The binder covered a largely helical surface of the chemotaxis phosphatase CheX-like domain-containing protein, where exposed leucines and an isoleucine lay beside a polar, glutamate-bearing stretch.

Target sequence: MTATIQMPAQADVVELINDLLGLDTQAKPAQAAEICSIAEYVDGDGAAVGYMACDLASGCRLGAALTQVPAGRVDEAIKEKAIPDMLAENLGEIFNICVNLVTPEDGTRVVLGRTAHGASSPHYAELKERLDAATKVDIGMEVARYGHCTLIIAG

Starting binder, a 121-residue nanobody: QVQLVETGGGSVQAGDSLTLSCAASERTSNFFIMGWYRQVPGKEREPVAALVGSGGIANYADSVEGRFTISRDNAKNTMYLRMSSLKPEDTAVYYCAARDQSPGGEVYQYWGQGTQVTVSS

Predicted complex (target, then binder):
């Protein structure tokens, strides 16, 4: 890590998610759960600056909320213990929009790098190790019609 | 302000096809989502189809999957909804919508005025 991110306040994260989803989103206490999806954010040299991560249920709910996929499909994905490709791609776009939440105060330009969905996917083990080593905040929220979501932001 | 204008609505028979267009006043490559919604009088507006991200990954409602195709032509700043095998329950006002993010990170959502699609038995 070559640049230091300033951890965003819960209110700022919730506000961005509310606006990008177009659904009422309210701050709630974070809920710990096993990490399913991890996104890496990199500077202009490709060096990791920070990470965003979430559990399976949160990722499916956020991915579905982006395009208002019916909640029954979210329930099915959670039962299958795997995020469907379409929801993973939606979640990836959410991670892409969220880059401003992890941008360092010094103005270092940051972009979305690698993402991993599920423990058996490429890059997951490496990204998980890096996530585990970083300083983290957990941000909880309730998304109307979809339920509780927790985002982990690390750097 | 971004303006979205739907065209292509009309009256057709069950089983027919129809294509809707949504022309944008700005570059469609700048929207991280573009999509179609529909509304039957007395009911809430519901999603139909959407294109997500720069790659344009398509999302469809269960009720239209396999029958409708969403696409985008960024050279013409236009999104399309090709509707085939139309059913009377597809009768609704169809709206296009788009979301973009400003350079400052703000997210905005835009709606068209709607176009009527009527499918007779």
């Amino acid at each position: 890590m070559t640049a230091t991110i300033q951890m965003p306040a819960q209110a700022d994260v919730v506000e961005l998610i509310n606006d990008l989803l177009g659904l009422d989103t309210q701050a709630k206490p974070a809920q710990a759960a096993e990490i399913c999806s991890i996104a890496e954010y990199v500077d202009g040299d490709g060096a990791a600056v920070g990470y965003m991560a979430c559990d399976l249920a949160s990722g499916c709910r956020l991915g579905a909320a982006l395009t208002q996929v019916p909640a029954g499909r979210v329930d099915e994905a959670i039962k299958e213990k795997a995020i469907p490709d379409m929801l993973a791609e939606n979640l990836g776009e959410i991670f892409n929009i969220c880059v401003n939440l992890v941008t360092p105060e010094d103005g270092t330009r940051v972009v979305l790098g690698r993402t991993a969905h599920g423990a058996s996917s490429p890059h997951y083990a490496e990204l998980k190790e890096r996530l585990d080593a970083a300083t983290k905040v957990d941000i909880g929220m309730e998304v109307a019609r979809y339920g509780h979501c927790t985002l982990i932001i690390a750097g | 302000q971004v303006q979205l204008v739907e065209t292509g609505g009309g009256s057709v028979q069950a089983g027919d096809s129809l294509t809707l267009s949504c022309a944008a006043s700005e570059r469609t490559s700048n929207f991280f989502i573009m999509g179609w919604y529909r509304q039957v009088p007395g009911k809430e507006r519901e999603p139909v189809a959407a294109l997500v991200g720069s790659g344009g990954i398509a999302n469809y409602a269960d009720s239209v999957e396999g029958r409708f195709t969403i696409s985008r032509d960024n050279a013409k700043n236009t999104m399309y909804l090709r509707m085939s095998s139309l059913k009377p329950e597809d009768t609704a006002v169809y709206y296009c919508a788009a979301r973009d993010q400003s350079p400052g990170g703000e997210v905005y959502q835009y709606w068209g005025q709607g176009t009527q699609v009527t499918v007779s038995s």

Numbering ran sequentially along each chain, not by an antibody scheme. The binder's CDR1 and CDR3 loops lay over target Leu20, Leu66 and Ile97, while CDR2 met target Thr67, Glu89, Asn90 and Glu93. Binding was never measured; all structures and outcomes were computed predictions.

Under the first mutations, threonine in place of Ile57 in CDR2 and lysine in place of Glu106 in CDR3, predicted binding was better. Thr57 kept isoleucine's packing against target Glu89 and added a hydrogen bond, plausibly because a hydroxyl suits a carboxylate neighbour. Position 106 had no consistent contact before or after, though its charge reversal could have contributed. Both mutations were carried forward.

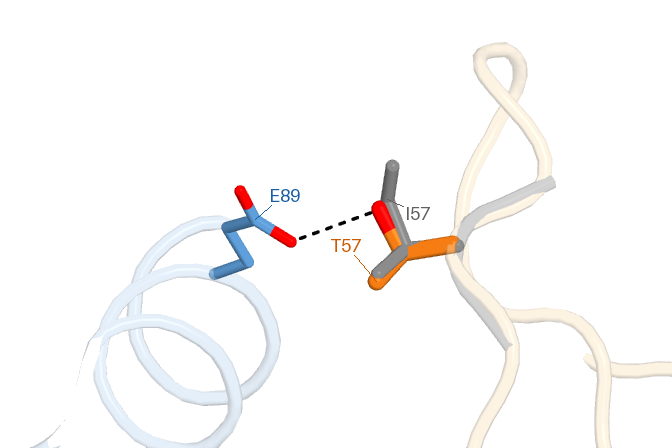
Threonine in place of Ile57 beside target Glu89, with the old side chain gray, the new one orange and the target's residues blue. The close-ups each come from a single predicted structure, whose polar contacts are dashed; some don't hold up in repeat predictions, and the text doesn't count them.

With tyrosine in place of Phe32 in CDR1, plus serine in place of Ala50 and lysine in place of Gly53 in CDR2, the binder was expected to bind far less tightly. Tyr32 gained a hydrogen bond to the backbone of target Leu20, but Ser50 loosened the packing on target Thr67, and Lys53 only grazed target Glu93. Binder Val52 left target Asn90 and Glu93, and binder Asn59 lost its hydrogen bond to target Thr67, suggesting a costly disturbance of CDR2.

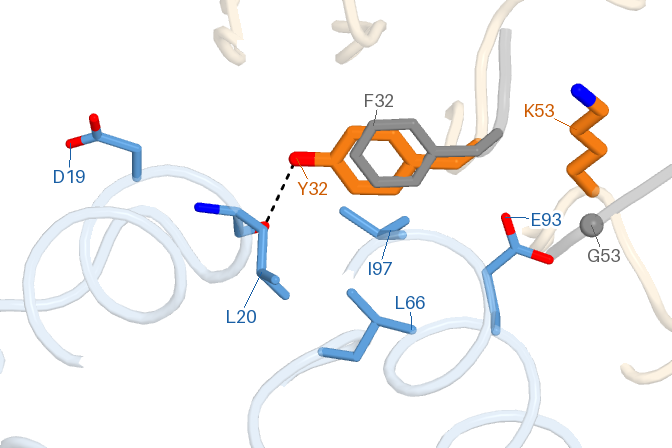
Tyrosine in place of Phe32 and lysine in place of Gly53, with target Leu20, Leu66, Glu93 and Ile97.

Engagement of the target by the variant with alanine in place of Phe32, asparagine in place of Ala50 and isoleucine in place of Val52 was predicted to wane sharply. No reliable binding arrangement emerged. Removing the ring that had covered target Glu93 and Ile97 was one possible cause, and crowding in CDR2 another.

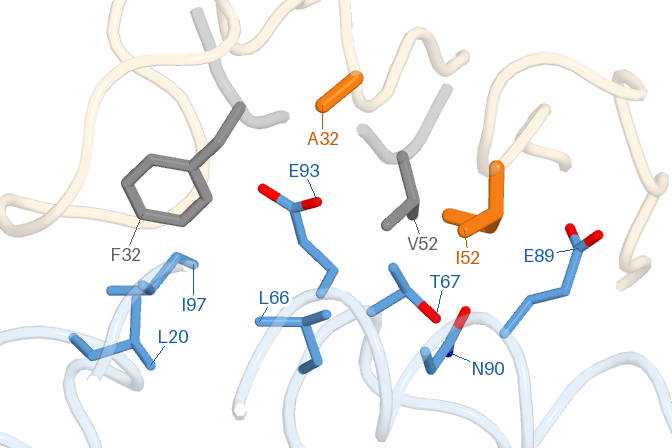
Isoleucine in place of Val52 and alanine in place of Phe32, with target Asn90, Glu93 and Ile97.

As for leucine in place of Phe32 and arginine in place of Gly53, the modelled binder ended up binding far worse. Arg53 formed a salt bridge with target Glu93, but Leu32 retained only target Ile97. Binder Val52 again lost its packing, and binder Asn59 its hydrogen bond to target Asn90. The charge pair apparently could not compensate.

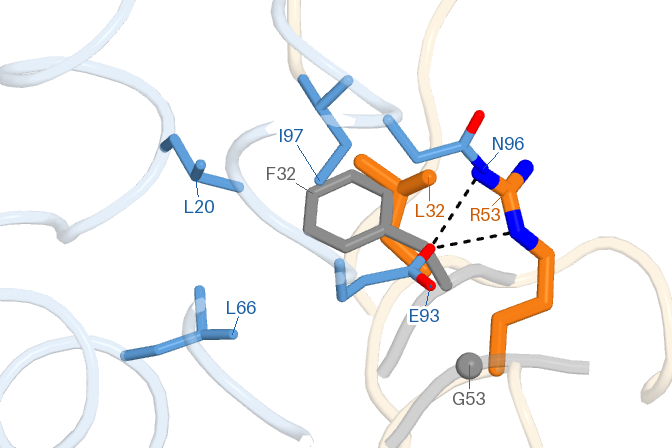
Leucine in place of Phe32 and arginine in place of Gly53, with target Glu93 and Ile97.

Put simply, leucine in place of Ile33 in CDR1, with lysine in place of Arg99 and valine in place of Gln101 in CDR3, made the binder stick more tightly in the prediction. Val101 gave up a hydrogen bond to the backbone of target Ile97 but still packed against that residue, a reasonable hydrophobic match. Lys99 kept the bond to the target backbone at Leu20 but not at Leu66. Leu33 only brushed target Leu66, which binder Val52 now reached, and binder Glu65 formed a salt bridge with target Arg73. No single mutation could be credited, and all three entered the best design so far.

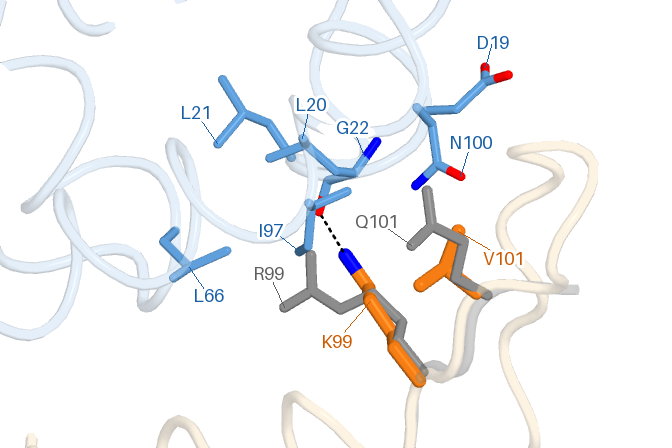
Lysine in place of Arg99 and valine in place of Gln101, with target Leu20, Leu66 and Ile97.

Under glycine in place of Asn59 in CDR2 and tryptophan in place of Val107 in CDR3, computed binding was far worse, and the binder's placement was uncertain. Glycine removed the amide that had bonded to target Thr67 and Asn90. Tryptophan may also have been too bulky for valine's place against target Asp19 and Leu20.

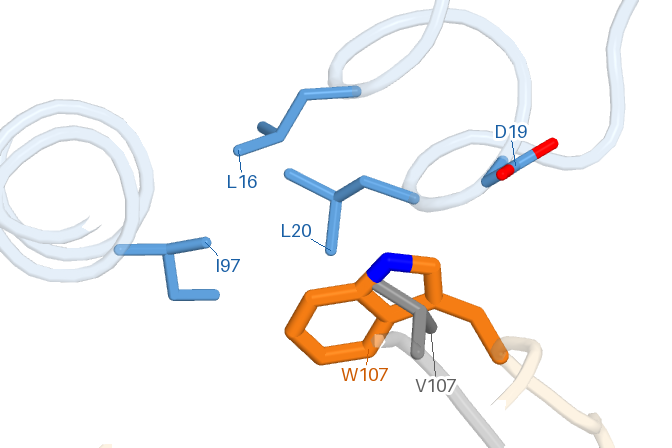
Tryptophan in place of Val107, with target Leu16, Asp19 and Leu20.

With leucine in place of Phe32 and glutamate in place of both Val101 and Pro103, the binder was expected to bind much less tightly. Leu32 lost the ring's contacts with target Leu20 and Glu93. Glu101 traded packing on target Ile97 for a hydrogen bond to target Asn100, while nearby Glu103 found no lasting partner. Thinner hydrophobic coverage was a likely explanation.

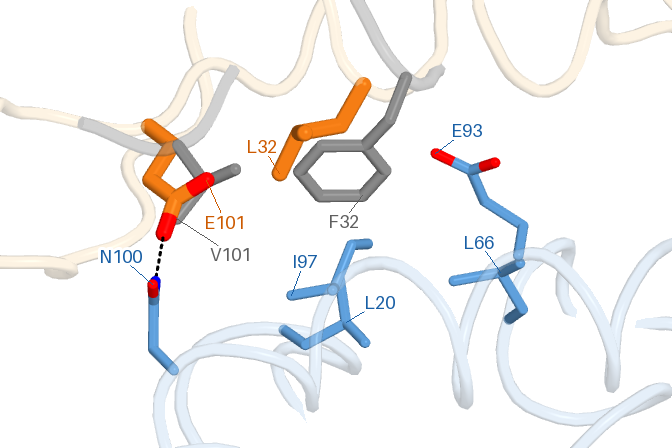
Leucine in place of Phe32 and glutamate in place of Val101, with target Leu20, Ile97 and Asn100.

Predicted engagement by the variant with leucine in place of Asn59, arginine in place of Lys99 and leucine in place of Val101 fell steeply. The complex was too uncertain to interpret. Arginine had been accommodated at position 99 earlier, so suspicion fell more on Leu59, which could not reproduce asparagine's side-chain hydrogen bonds.

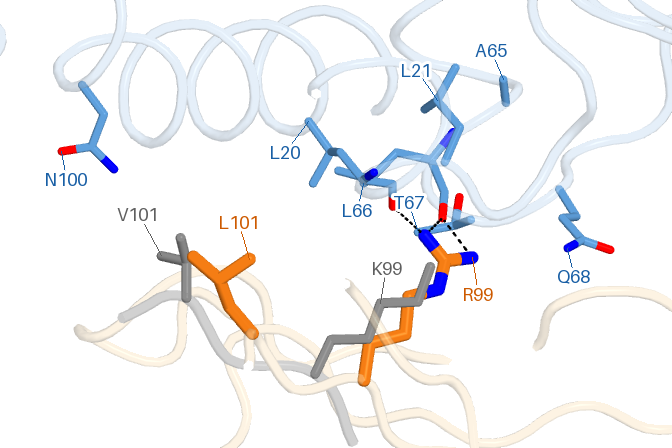
Arginine in place of Lys99 and leucine in place of Val101, with target Leu20, Leu66 and Asn100.

As for leucine in place of Val52 and glutamine in place of Val101, the binder ended up with far worse predicted binding. Gln101 recovered its bond to the backbone of target Ile97 and added one to target Asn100. Leu52, however, rested on target Glu89 instead of Leu66, Asn90 and Glu93, suggesting that the longer side chain did not fit valine's niche.

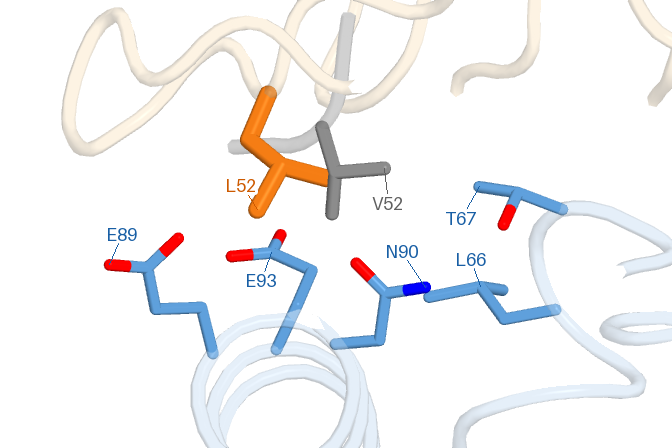
Leucine in place of Val52, with target Leu66, Glu89, Asn90 and Glu93.

Threonine in place of Val52, arginine in place of Lys99 and aspartate in place of Ser102 made the modelled binder stick less tightly. Thr52, valine's shape but more polar, only skimmed target Leu66, Thr67 and Asn90, and binder Asn59 shifted its bond with target Thr67 to the backbone. In CDR3, Arg99 bonded to the target backbone at Leu20 and Leu21, and Asp102 stayed peripheral. Looser CDR2 packing probably outweighed any gain.

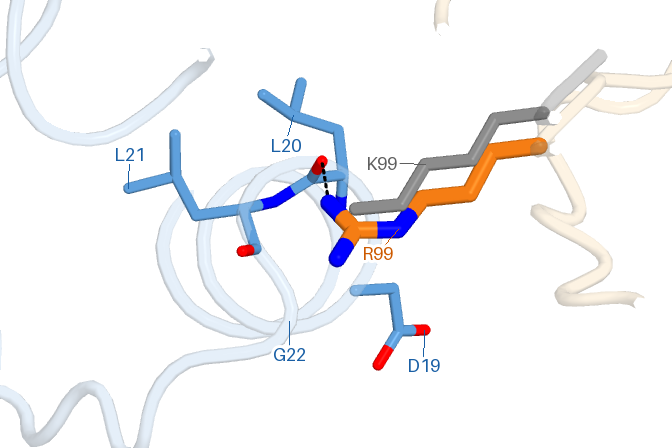
Arginine in place of Lys99, with target Asp19, Leu20, Leu21 and Gly22.

Under serine in place of Lys99, arginine in place of Ser102 and glycine in place of Val107, predicted binding was far worse. Ser99 lost the bond to the backbone of target Leu20, Gly107 kept only faint contact around target Asp19 and Leu20, and Arg102 had no stable partner. The binder shifted on the target, as though CDR3 had lost its anchors.

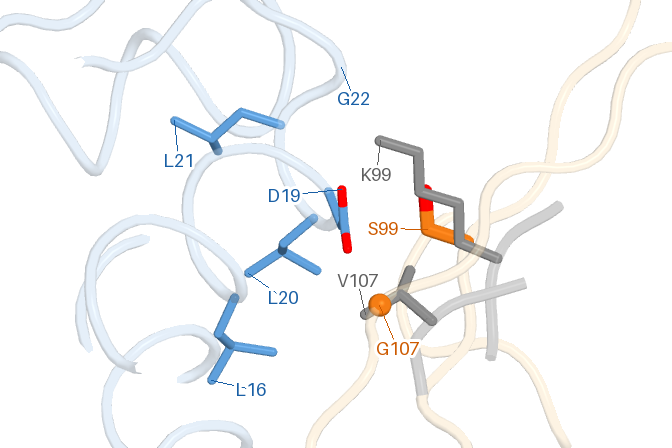
Glycine in place of Val107 and serine in place of Lys99, with target Leu16, Asp19 and Leu20.

With glycine in place of Ala50, methionine in place of Asn59 and aspartate in place of Gly105 in CDR3, the binder was expected to bind far less tightly. It could not be placed with confidence. Losing the Ala50 methyl and the Asn59 amide may have undermined the hold on target Thr67, although an effect of Asp105 could not be excluded.

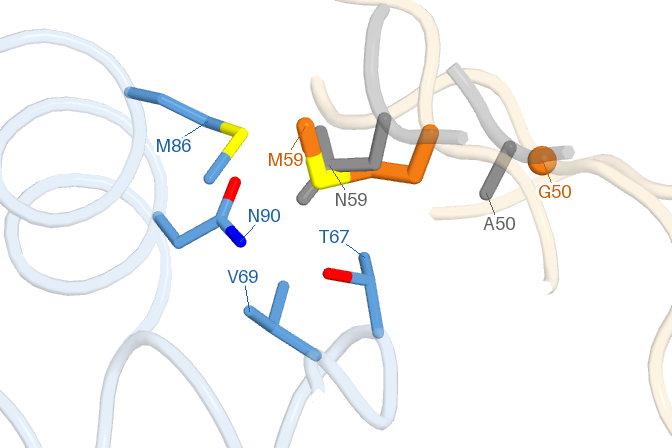
Methionine in place of Asn59 and glycine in place of Ala50, with target Thr67, Met86 and Asn90.

Engagement by the variant with arginine in place of Leu33 and asparagine in place of Gly104 waned greatly in the prediction, leaving no dependable structure. Leu33 had only lightly touched target Leu66 and Thr67, and Gly104 had grazed target Asn100, so the old contacts explained little. A bulky charge beside target Leu66, or a stiffer CDR3, might have been responsible.

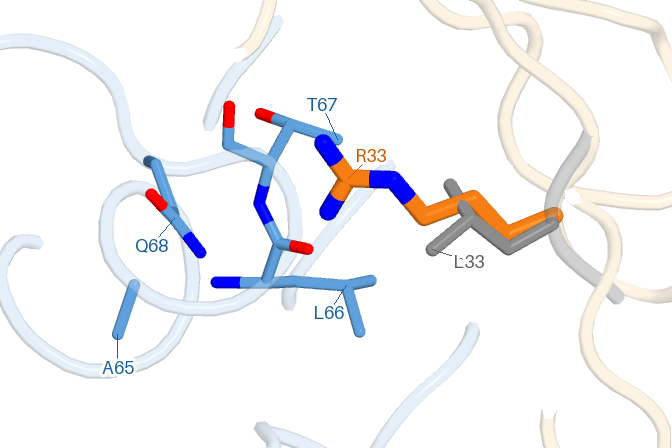
Arginine in place of Leu33, laid onto the earlier design's pose, with target Leu66 and Thr67.

As for proline in place of Leu33, leucine in place of Thr57 and alanine in place of Val107, computed binding ended up far worse, with the binder's position unresolved. Proline may have distorted CDR1, leucine removed the hydroxyl near target Glu89, and alanine offered less surface to target Asp19 and Leu20. These effects could not be separated.

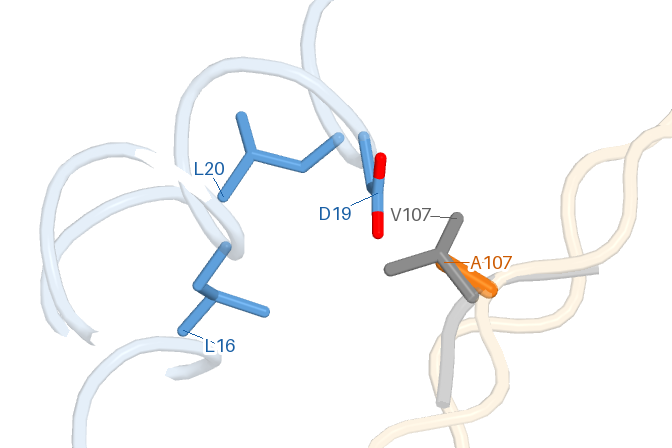
Alanine in place of Val107, laid onto the earlier design's pose, with target Leu16, Asp19 and Leu20.

Put simply, glutamate in place of Ser54 in CDR2, with arginine in place of Asp100 and isoleucine in place of Val107 in CDR3, was predicted to make the binder stick more tightly. Ile107 kept valine's contacts and reached target Leu16 too. Glu54 only grazed target Glu93, Arg100 made no consistent contact, and binder Glu65 lost its salt bridge to target Arg73. Extended hydrophobic packing was the most visible explanation, though it was not isolated. All three mutations were kept.

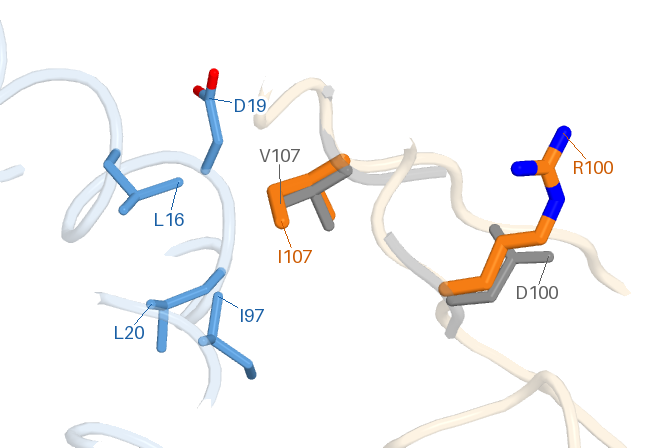
Isoleucine in place of Val107 and arginine in place of Asp100, with target Leu16, Asp19, Leu20 and Ile97.

That variant was the best overall, with a confidently modelled interface and far better predicted binding than the start. It had accumulated Leu33, Glu54, Thr57, Lys99, Arg100, Val101, Lys106 and Ile107.

Final sequence: QVQLVETGGGSVQAGDSLTLSCAASERTSNFFLMGWYRQVPGKEREPVAALVGEGGTANYADSVEGRFTISRDNAKNTMYLRMSSLKPEDTAVYYCAAKRVSPGGKIYQYWGQGTQVTVSS

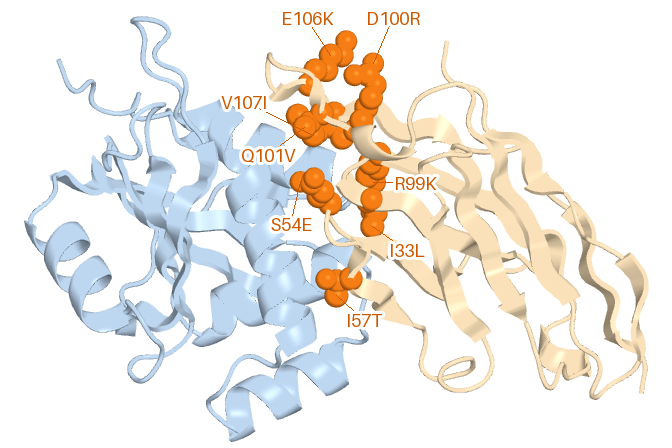
The whole final complex, with the target pale blue, the binder pale orange and side chains that differ from the start as orange spheres.

The predictions favored closely fitted hydrophobic side chains on the binder: phenylalanine at 32 across target Leu20, Glu93 and Ile97; valine at 52 against target Leu66, Asn90 and Glu93; valine at 101 on target Ile97; and isoleucine at 107 along target Leu16, Asp19 and Leu20. Around these, they favored asparagine at 59 bonding to target Thr67 and Asn90, threonine at 57 beside target Glu89, and lysine at 99 reaching the backbone of target Leu20. In the binder's framework, Pro47 rested on target Gln68 and Asp62 paired with target Arg73.

They disfavored variants that replaced binder Phe32, Ala50, Val52 or Asn59, put arginine or proline at 33, or made position 107 tiny or very bulky, although each such mutation came with others. New hydrogen bonds and salt bridges did not rescue predicted binding when the packing around Phe32 and Val52 was lost.